The surface this nanobody covers on bacterial NrdH-redoxin is a stretch of strands and loops with a helix along one edge, where nonpolar side chains lie among charged ones. All structures and outcomes here are computed, not measured, with each effect judged by comparing modelled interfaces.

The target sequence: MSPPQNVKKPLLSAGNWANQPPAHRVTLLTKDGCHLCEDARAVVTAACRDTGSEFTEVDITTDSALLRDYANYIPVVFVDGAPWDQLRIDEQRLRNMLG

The starting nanobody: QVQLQESGGGLVQAGGSLRLSCAGSGRSLSRYTLAWFRQAPGKEREFVSSIMYGIDLPVYRDSVKGRFTIARDNAANAVYLQMNSLKPEDTAVYYCAAFEFRDMSAYWGQGTQVTVSS

Here is the predicted structure of the unmutated complex.
Amino acid sequence: MSPPQNVKKPLLSAGNWANQPPAHRVTLLTKDGCHLCEDARAVVTAACRDTGSEFTEVDITTDSALLRDYANYIPVVFVDGAPWDQLRIDEQRLRNMLG
Amino acid sequence: QVQLQESGGGLVQAGGSLRLSCAGSGRSLSRYTLAWFRQAPGKEREFVSSIMYGIDLPVYRDSVKGRFTIARDNAANAVYLQMNSLKPEDTAVYYCAAFEFRDMSAYWGQGTQVTVSS
Repeated sequence: MSPPQNVKKPLLSAGNWANQPPAHRVTLLTKDGCHLCEDARAVVTAACRDTGSEFTEVDITTDSALLRDYANYIPVVFVDGAPWDQLRIDEQRLRNMLG
Repeated sequence: QVQLQESGGGLVQAGGSLRLSCAGSGRSLSRYTLAWFRQAPGKEREFVSSIMYGIDLPVYRDSVKGRFTIARDNAANAVYLQMNSLKPEDTAVYYCAAFEFRDMSAYWGQGTQVTVSS
């Protein structure tokens, strides 16, 4: 069964990859002085620690293109390289995705 | 909206190589996170690799790390998956995807079959 072609879908409905390898890779885009980013970091750190997932943080101020493109959307969470959520990150929902 | 078309699949012996291509049309792929997923018969679709918009650090599922390489080519409006040291467990339909983080949407291609014989 092929997936629907060229159809816009919410990312969270794009398929079930939660039953994949034992660990996921979470990337969090942030900058200094971002209070939502501090909250997101705490959530992502705890969820990754408890589920055995890898966690990488990217400071968008290190690249002018990253800053231009992401500054209004941070914090942005990617799971396995795909954009997953942004701004206010729900810990239980993230744990369900990673666990 | 963007349309995606995969190519480059086929039948290959274990230990062999294939290069998958995914061509974008309708819009530039340069502002999307690009990814490869695969699905074997009777299994759930699984993540293979991605390259995030604006971040030139590819991500790989553990079982393909070191064997597969994803590459974005904005000039060709394409993304590639170089698959080396192929194993029978790599047999699947491979799907290209483009993700827009601003509205959390995804676009999928039709898939290309990869079959690795022992």

Residues are numbered sequentially along each chain, not by an antibody scheme. Every swap is made in the nanobody, on the best design so far, called the incumbent.

## Round 1: CDR2 and CDR3

The swaps are Tyr53 to Phe, Ile55 to Thr and Arg102 to Ile. Tyr53 hydrogen-bonds to target Asp69 and Tyr70, while Ile55 touches target Leu29 and Arg102 target Tyr73. Predicted binding is weaker, and the starting design stays. No reliable pose emerges; losing the hydroxyl near Asp69 is one possible cause.

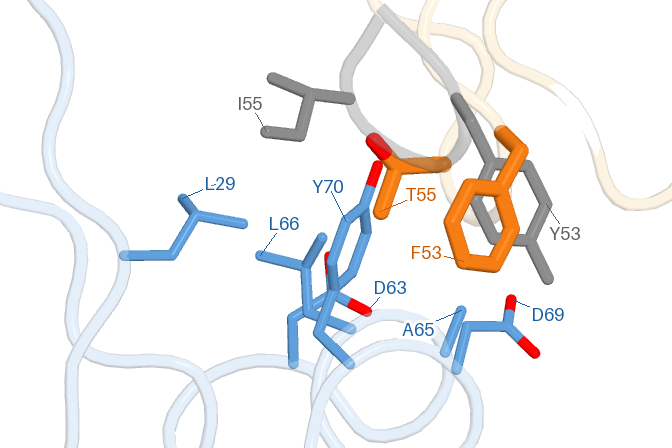
Tyr53 to Phe and Ile55 to Thr near target Leu29, Asp69 and Tyr70, with old side chains gray, new ones orange and target residues blue. Dashes in these pictures mark polar contacts in a single prediction; the text follows the consensus of the predictions, so the two can differ.

## Round 2: Positions 53, 59 and 99

Tyr53 to His joins Val59 to His and Phe99 to Met. Val59 lies against target Arg25 and Asp80, and Phe99 against target Leu11, Ala82 and Pro83. The modelled interface improves, and all three are carried forward.

His53 keeps the hydrogen bonds to Asp69 and Tyr70, His59 meets target Asp80 and Gly81, and Met99 retains its predecessor's partners. Smaller or more flexible side chains may fit better while preserving the chemistry at 53 and 99, but no swap can be credited alone.

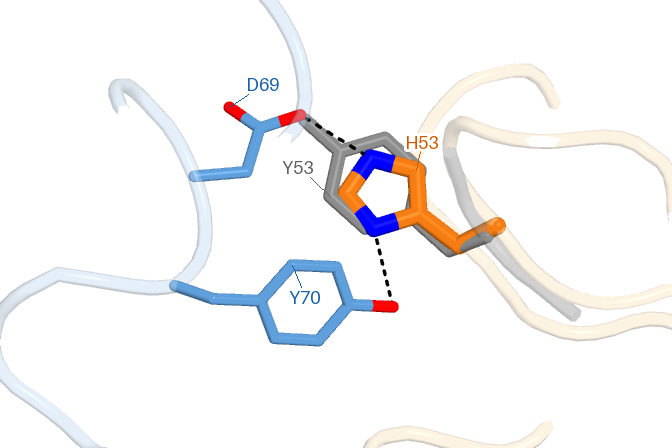
Tyr53 to His beside target Asp69 and Tyr70.

## Round 3: Three polar residues

Next come Ser50 to Asp, Arg102 to Tyr and Asp103 to Leu. The old residues hydrogen-bond to the target's Gly81 backbone, hydrogen-bond to its Tyr73 and form a salt bridge with its Lys8, respectively. The set is computed to be highly unfavorable. Docking is uncertain, perhaps because three polar links are disturbed at once.

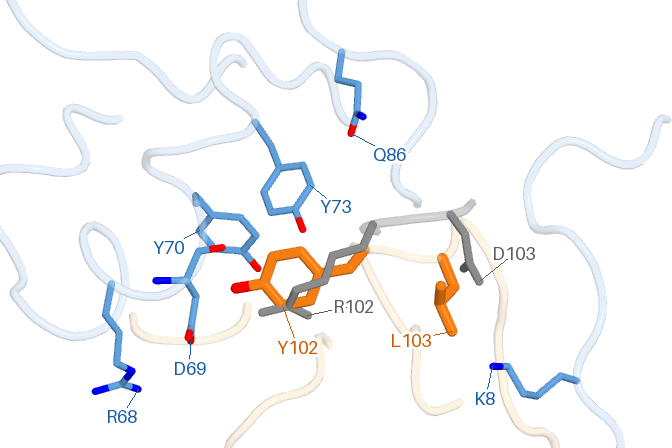
Arg102 to Tyr and Asp103 to Leu near target Lys8, Tyr73 and Gln86.

## Round 4: CDR1 and CDR3

Thr33 to Phe accompanies Glu100 to Asn and Asp103 to Gln. Thr33 grazes target Phe78, Gly81 and Pro83; both acids contact target Lys8. Predicted binding is much weaker, with no dependable pose. The ring may crowd the surface, and Lys8 loses two oppositely charged neighbors.

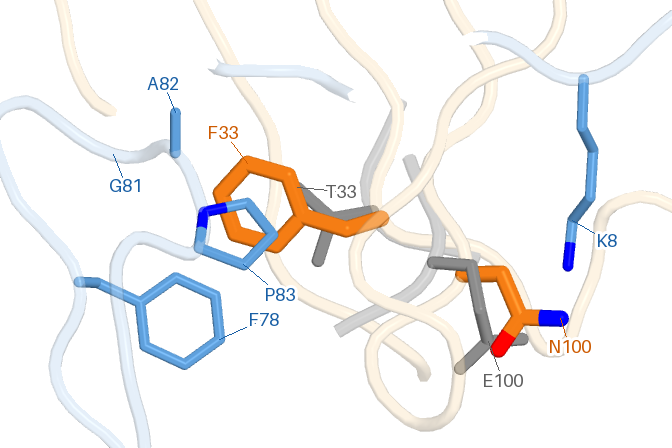
Thr33 to Phe and Glu100 to Asn, overlaid on the earlier pose, near target Lys8, Phe78 and Pro83.

## Round 5: Positions 59, 104 and 105

This round tries His59 to Val, Met104 to Trp and Ser105 to Arg. His59 touches target Asp80 and Gly81, Met104 spans target Pro83 to Gln86, and Ser105 meets target Lys8. The modelled interface deteriorates. The placement is unresolved, though tryptophan's bulk or an arginine repelling Lys8 could be responsible.

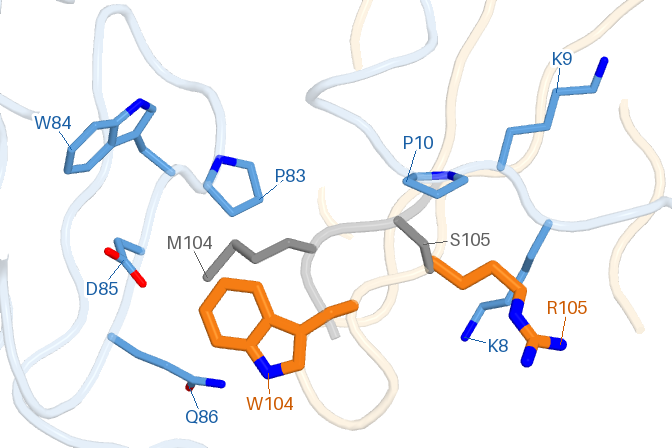
Met104 to Trp and Ser105 to Arg, overlaid on the earlier pose, near target Lys8 and Trp84.

## Round 6: Position 55

Ile55 to Asn alters a residue that now rests on Leu66 of the target's helix. On its own, the swap is computed to be strongly unfavorable. No convincing complex forms in the model, which suggests that Leu66 needs a nonpolar partner and an amide is a poor substitute.

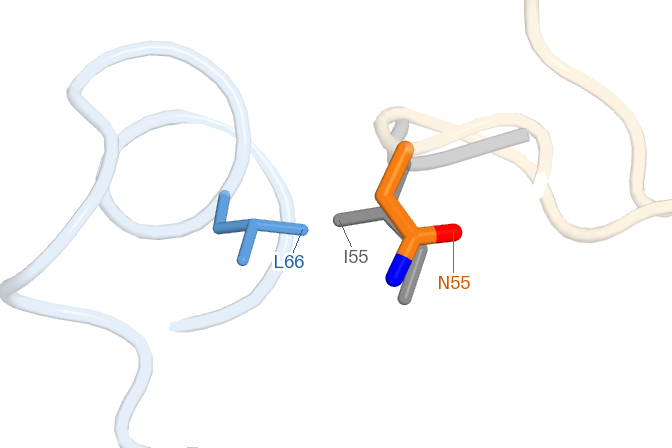
Ile55 to Asn, overlaid on the earlier pose, beside target Leu66.

## Round 7: Along CDR3

Arg102 to Asn comes with Ser105 to Thr and Ala106 to Leu. Arg102 bonds to target Tyr73, Ser105 touches target Lys8, and Ala106 lies on target Leu11, pairing backbones with target Lys9. Predicted binding is far weaker. The pose is doubtful; larger side chains at 105 and 106 may obstruct that close pairing.

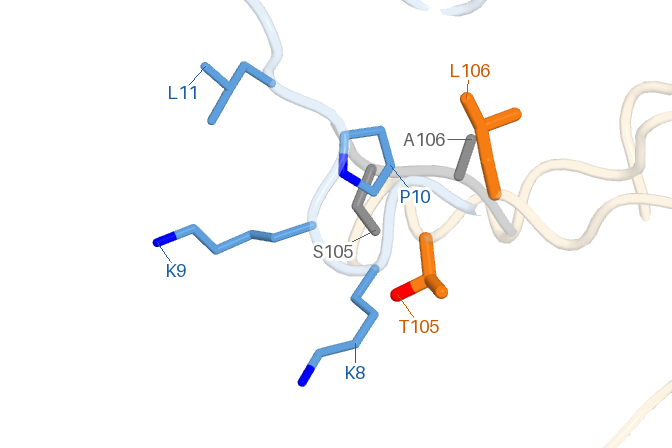
Ala106 to Leu and Ser105 to Thr along target Lys8 to Leu11.

## Round 8: Positions 54, 55 and 104

The swaps are Gly54 to Leu, Ile55 to Leu and Met104 to Val. Gly54 only brushes target Leu66, which Ile55 contacts, and Met104 covers target Pro83 to Gln86. Predicted binding is stronger, making this the new incumbent.

Leu54 reaches target Ala65, Leu66 and Asp69, and Leu55 stays on Leu66. Val104 touches target Trp84 and keeps a backbone hydrogen bond to target Leu11. Fuller nonpolar coverage of the helix is a plausible reason, although the swaps are not tested separately.

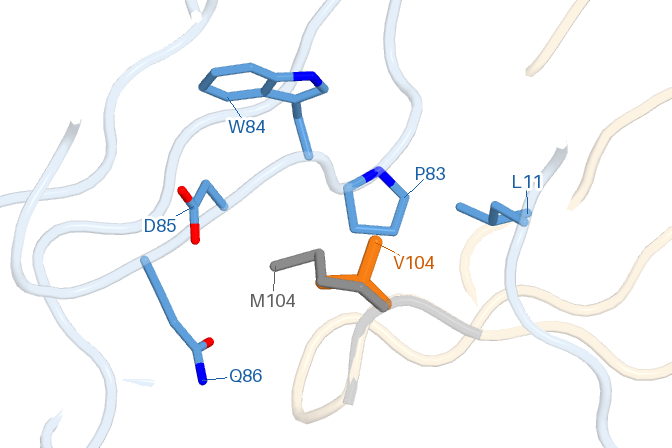
Met104 to Val near target Leu11, Pro83 and Trp84.

## Round 9: Position 33

Thr33 to Ile replaces a hydroxyl with an ethyl group where the threonine sits against target Pro83. The modelled interface deteriorates sharply. No trustworthy pose remains, so there is probably too little room here for the extra carbon, or a need for the hydroxyl.

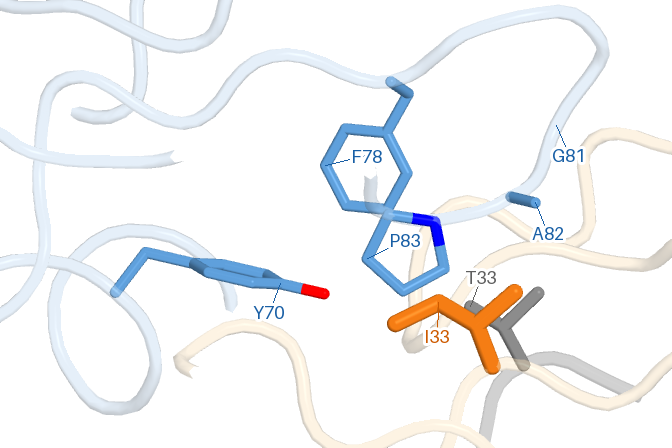
Thr33 to Ile facing target Phe78, Gly81 and Pro83.

## Round 10: Positions 52, 106 and 107

Met52 to Tyr is combined with Ala106 to Gln and Tyr107 to Pro. Met52 nestles among target Thr27, Phe78 and Gly81, Ala106 pairs with target Lys9, and Tyr107 covers target Asn6 and Lys8. Together they are computed to be very unfavorable, and docking is unreliable. A rigid ring may not fit where methionine does, and proline could distort the neighboring backbone pairing.

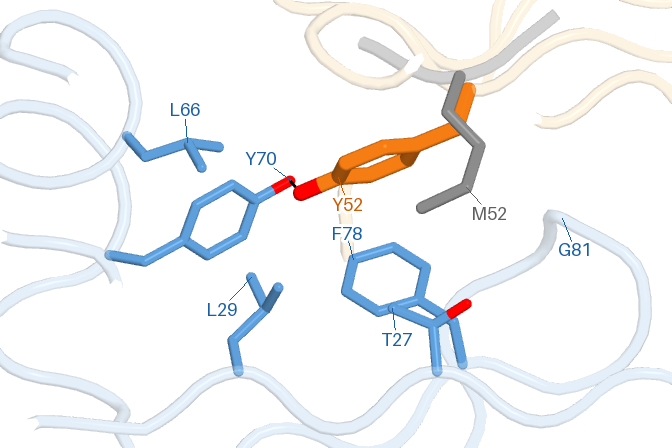
Met52 to Tyr among target Thr27, Phe78 and Gly81.

## Round 11: Position 33 again

Thr33 to Ser removes one methyl group from the residue touching target Pro83. The modelled interface improves, and Ser33 enters the incumbent.

Serine only skims target Phe78, Gly81 and Pro83. Elsewhere, His53 loses its hydrogen bond to target Asp69, and Ala106 its contact with target Leu11. The contacts do not explain the gain, though relief of crowding would fit the isoleucine result.

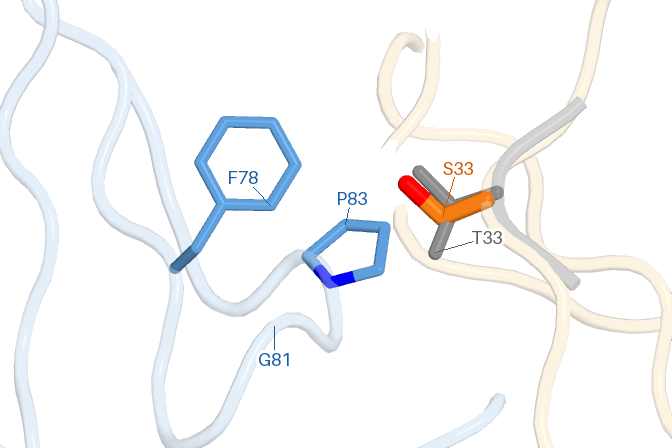
Thr33 to Ser facing target Phe78, Gly81 and Pro83.

## Round 12: All three CDRs

Ser33 to Leu, Ser50 to Asn and Phe101 to Asp are made together. Ser33 lies near target Pro83, Ser50 bonds to the backbone of target Asp80, and Phe101 sits among target Tyr70, Tyr73 and Pro83. Predicted binding is much weaker, without a settled pose. Both serines grow, and a charge enters an aromatic cluster; either change could be costly.

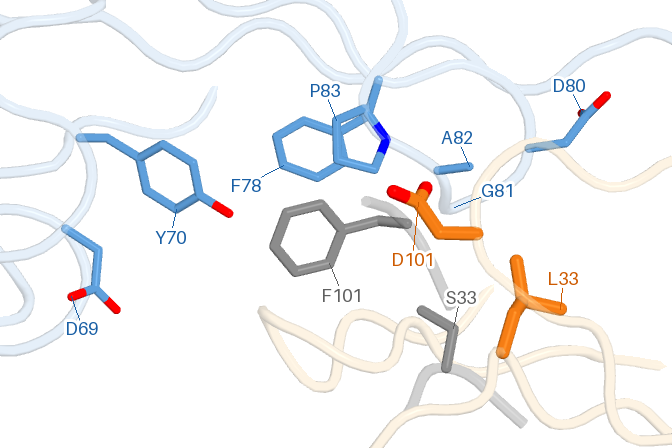
Phe101 to Asp and Ser33 to Leu near target Tyr70, Phe78 and Pro83.

## Round 13: Positions 33, 103 and 107

Here Ser33 to Gly joins Asp103 to Leu and Tyr107 to Trp. Ser33 skims target Pro83, Asp103 pairs its charge with target Lys8, and Tyr107 rests on target Asn6 and Lys8. The modelled interface deteriorates greatly.

Trp107 adds a contact with target Val7, but Gly33 makes no lasting contact and Leu103 hardly reaches Lys8. The lost salt bridge may outweigh the extra packing.

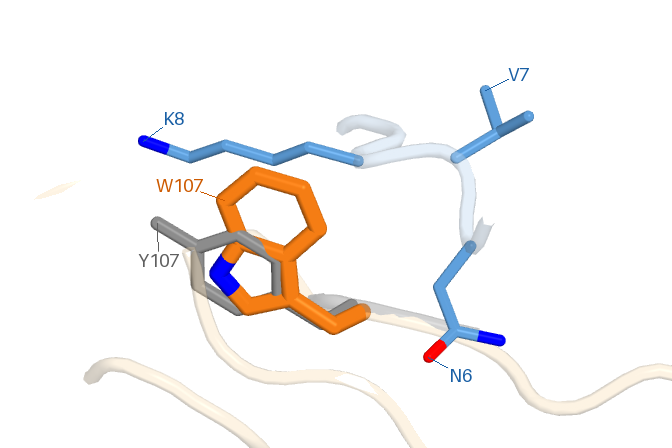
Tyr107 to Trp along target Asn6, Val7 and Lys8.

## Round 14: Positions 33, 59 and 107

The swaps are Ser33 to Asn, His59 to Ser and Tyr107 to Gln. Ser33 is close to target Pro83, His59 covers target Arg25, Asp80 and Gly81, and Tyr107 meets target Asn6 and Lys8. This combination is computed to be strongly unfavorable. The model cannot place it with confidence, possibly because two rings are lost while position 33 grows.

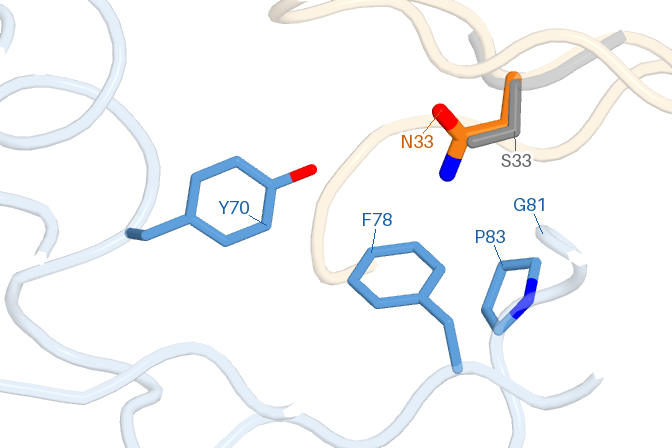
Ser33 to Asn, overlaid on the earlier pose, near target Phe78, Gly81 and Pro83.

## Round 15: Position 55 again

Leu55 to Gly removes the side chain resting on target Leu66. Predicted binding becomes far weaker, and the pose is uncertain. Glycine may loosen the loop, but taken with the asparagine result, this points to a need for nonpolar contact.

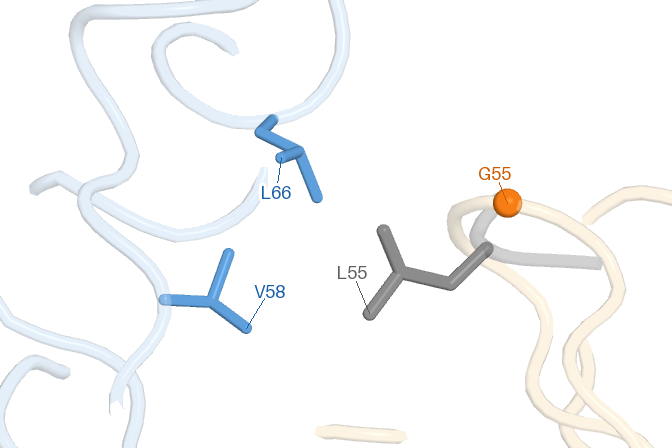
Leu55 to Gly, overlaid on the earlier pose, near target Val58 and Leu66.

## Round 16: Positions 54, 101 and 104

Leu54 to Tyr accompanies Phe101 to Ser and Val104 to Pro. Leu54 lies on the target's helix, Phe101 between its Tyr70 and Tyr73, and Val104 bonds to its Leu11 backbone. The modelled interface deteriorates severely, leaving no credible pose. Serine cannot fill the aromatic site and proline has no backbone NH to donate, so several causes are possible.

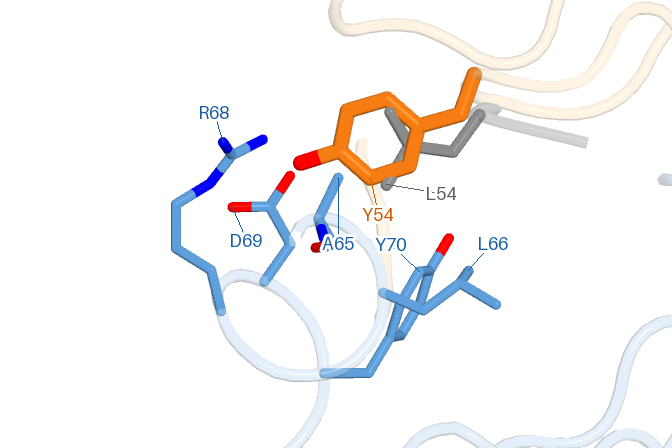
Leu54 to Tyr, overlaid on the earlier pose, beside target Ala65, Leu66 and Asp69.

## Round 17: Position 101

Phe101 to Tyr adds a hydroxyl to the ring held by target Tyr70, Tyr73 and Pro83. The swap is computed to be highly unfavorable.

Tyr101 keeps those partners and even gains a hydrogen bond to the backbone of target Asp69, so the contacts do not account for the result. Burying the hydroxyl may cost more than the bond returns.

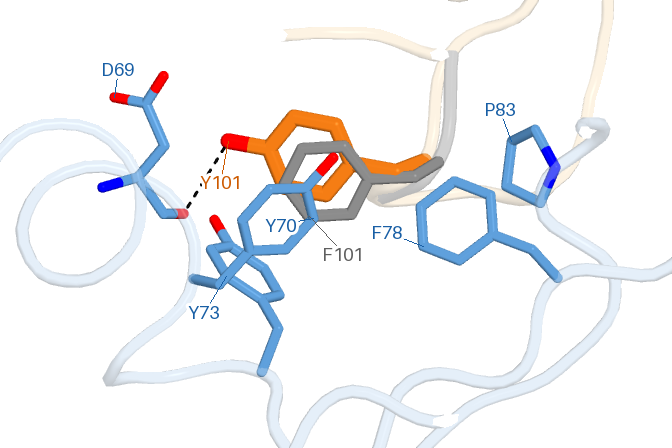
Phe101 to Tyr among target Asp69, Tyr70, Tyr73 and Pro83.

## Round 18: CDR1

Ser33 to Gln lengthens the side chain that skirts target Phe78, Gly81 and Pro83. Predicted binding is much weaker, with no reliable docking. Since polar glutamine and nonpolar isoleucine both fare badly as single swaps, size is the likelier limit.

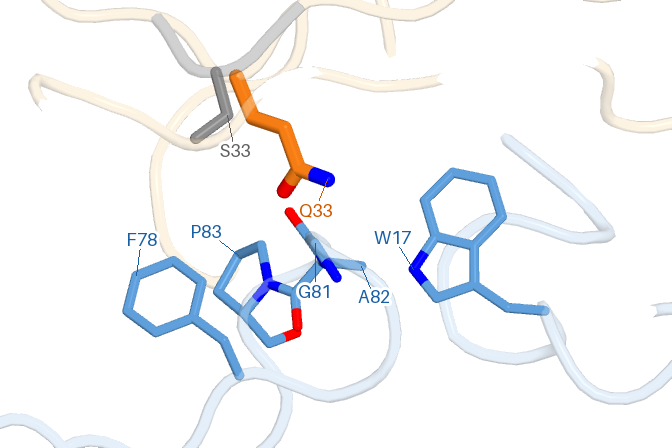
Ser33 to Gln facing target Phe78, Gly81 and Pro83.

## Round 19: Positions 50, 100 and 107

Ser50 to Tyr comes with Glu100 to Tyr and Tyr107 to Thr. Ser50 bonds to the backbone of target Asp80, Glu100 grazes target Pro83, and Tyr107 covers target Asn6 and Lys8. The modelled interface deteriorates steeply, and its geometry is unresolved. A large ring at 50 may not fit so close to the target's backbone.

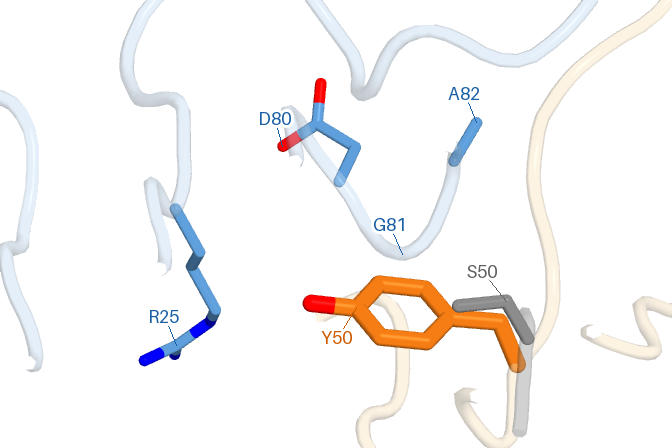
Ser50 to Tyr near target Arg25, Asp80 and Gly81.

## What the target asks for

The best design is the incumbent from round 11: QVQLQESGGGLVQAGGSLRLSCAGSGRSLSRYSLAWFRQAPGKEREFVSSIMHLLDLPHYRDSVKGRFTIARDNAANAVYLQMNSLKPEDTAVYYCAAMEFRDVSAYWGQGTQVTVSS

It differs from the start at Ser33, His53, Leu54, Leu55, His59, Met99 and Val104. Its predicted binding is far stronger than the start's, although the modelled interface is only moderately confident.

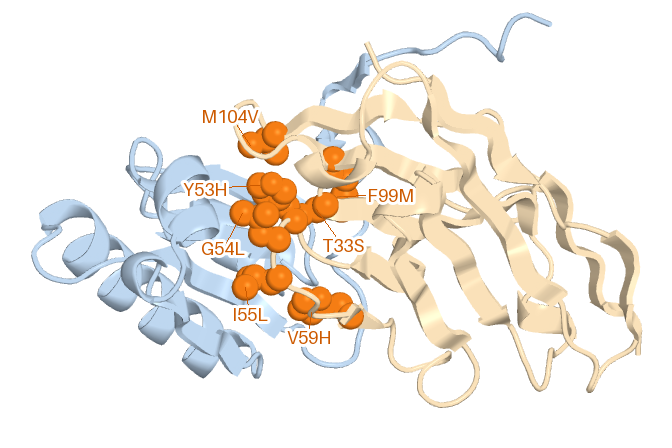
The final complex, with the target pale blue, the nanobody pale orange and side chains that differ from the start as orange spheres.

Single swaps give the clearest guidance. The predictions favor serine at binder position 33, an aliphatic side chain at 55 against target Leu66, and phenylalanine at 101 among target Tyr70, Tyr73 and Pro83.

Grouped swaps, less decisively, favor the binder's His53 and Leu54 on the helix, Ser50 and His59 by target Asp80, Met52 on target Phe78, and Met99 on target Leu11 and Pro83. In CDR3 they support Arg102 beside target Tyr73, an acid at 103 for target Lys8, Tyr107 over target Asn6, and compact residues at 104 to 106 that allow backbone pairing with target Lys9 and Leu11.

The predictions argue against bulk at 33, a polar or missing side chain at 55 and a hydroxyl on the ring at 101, and more tentatively against proline in CDR3 or the loss of the salt bridge.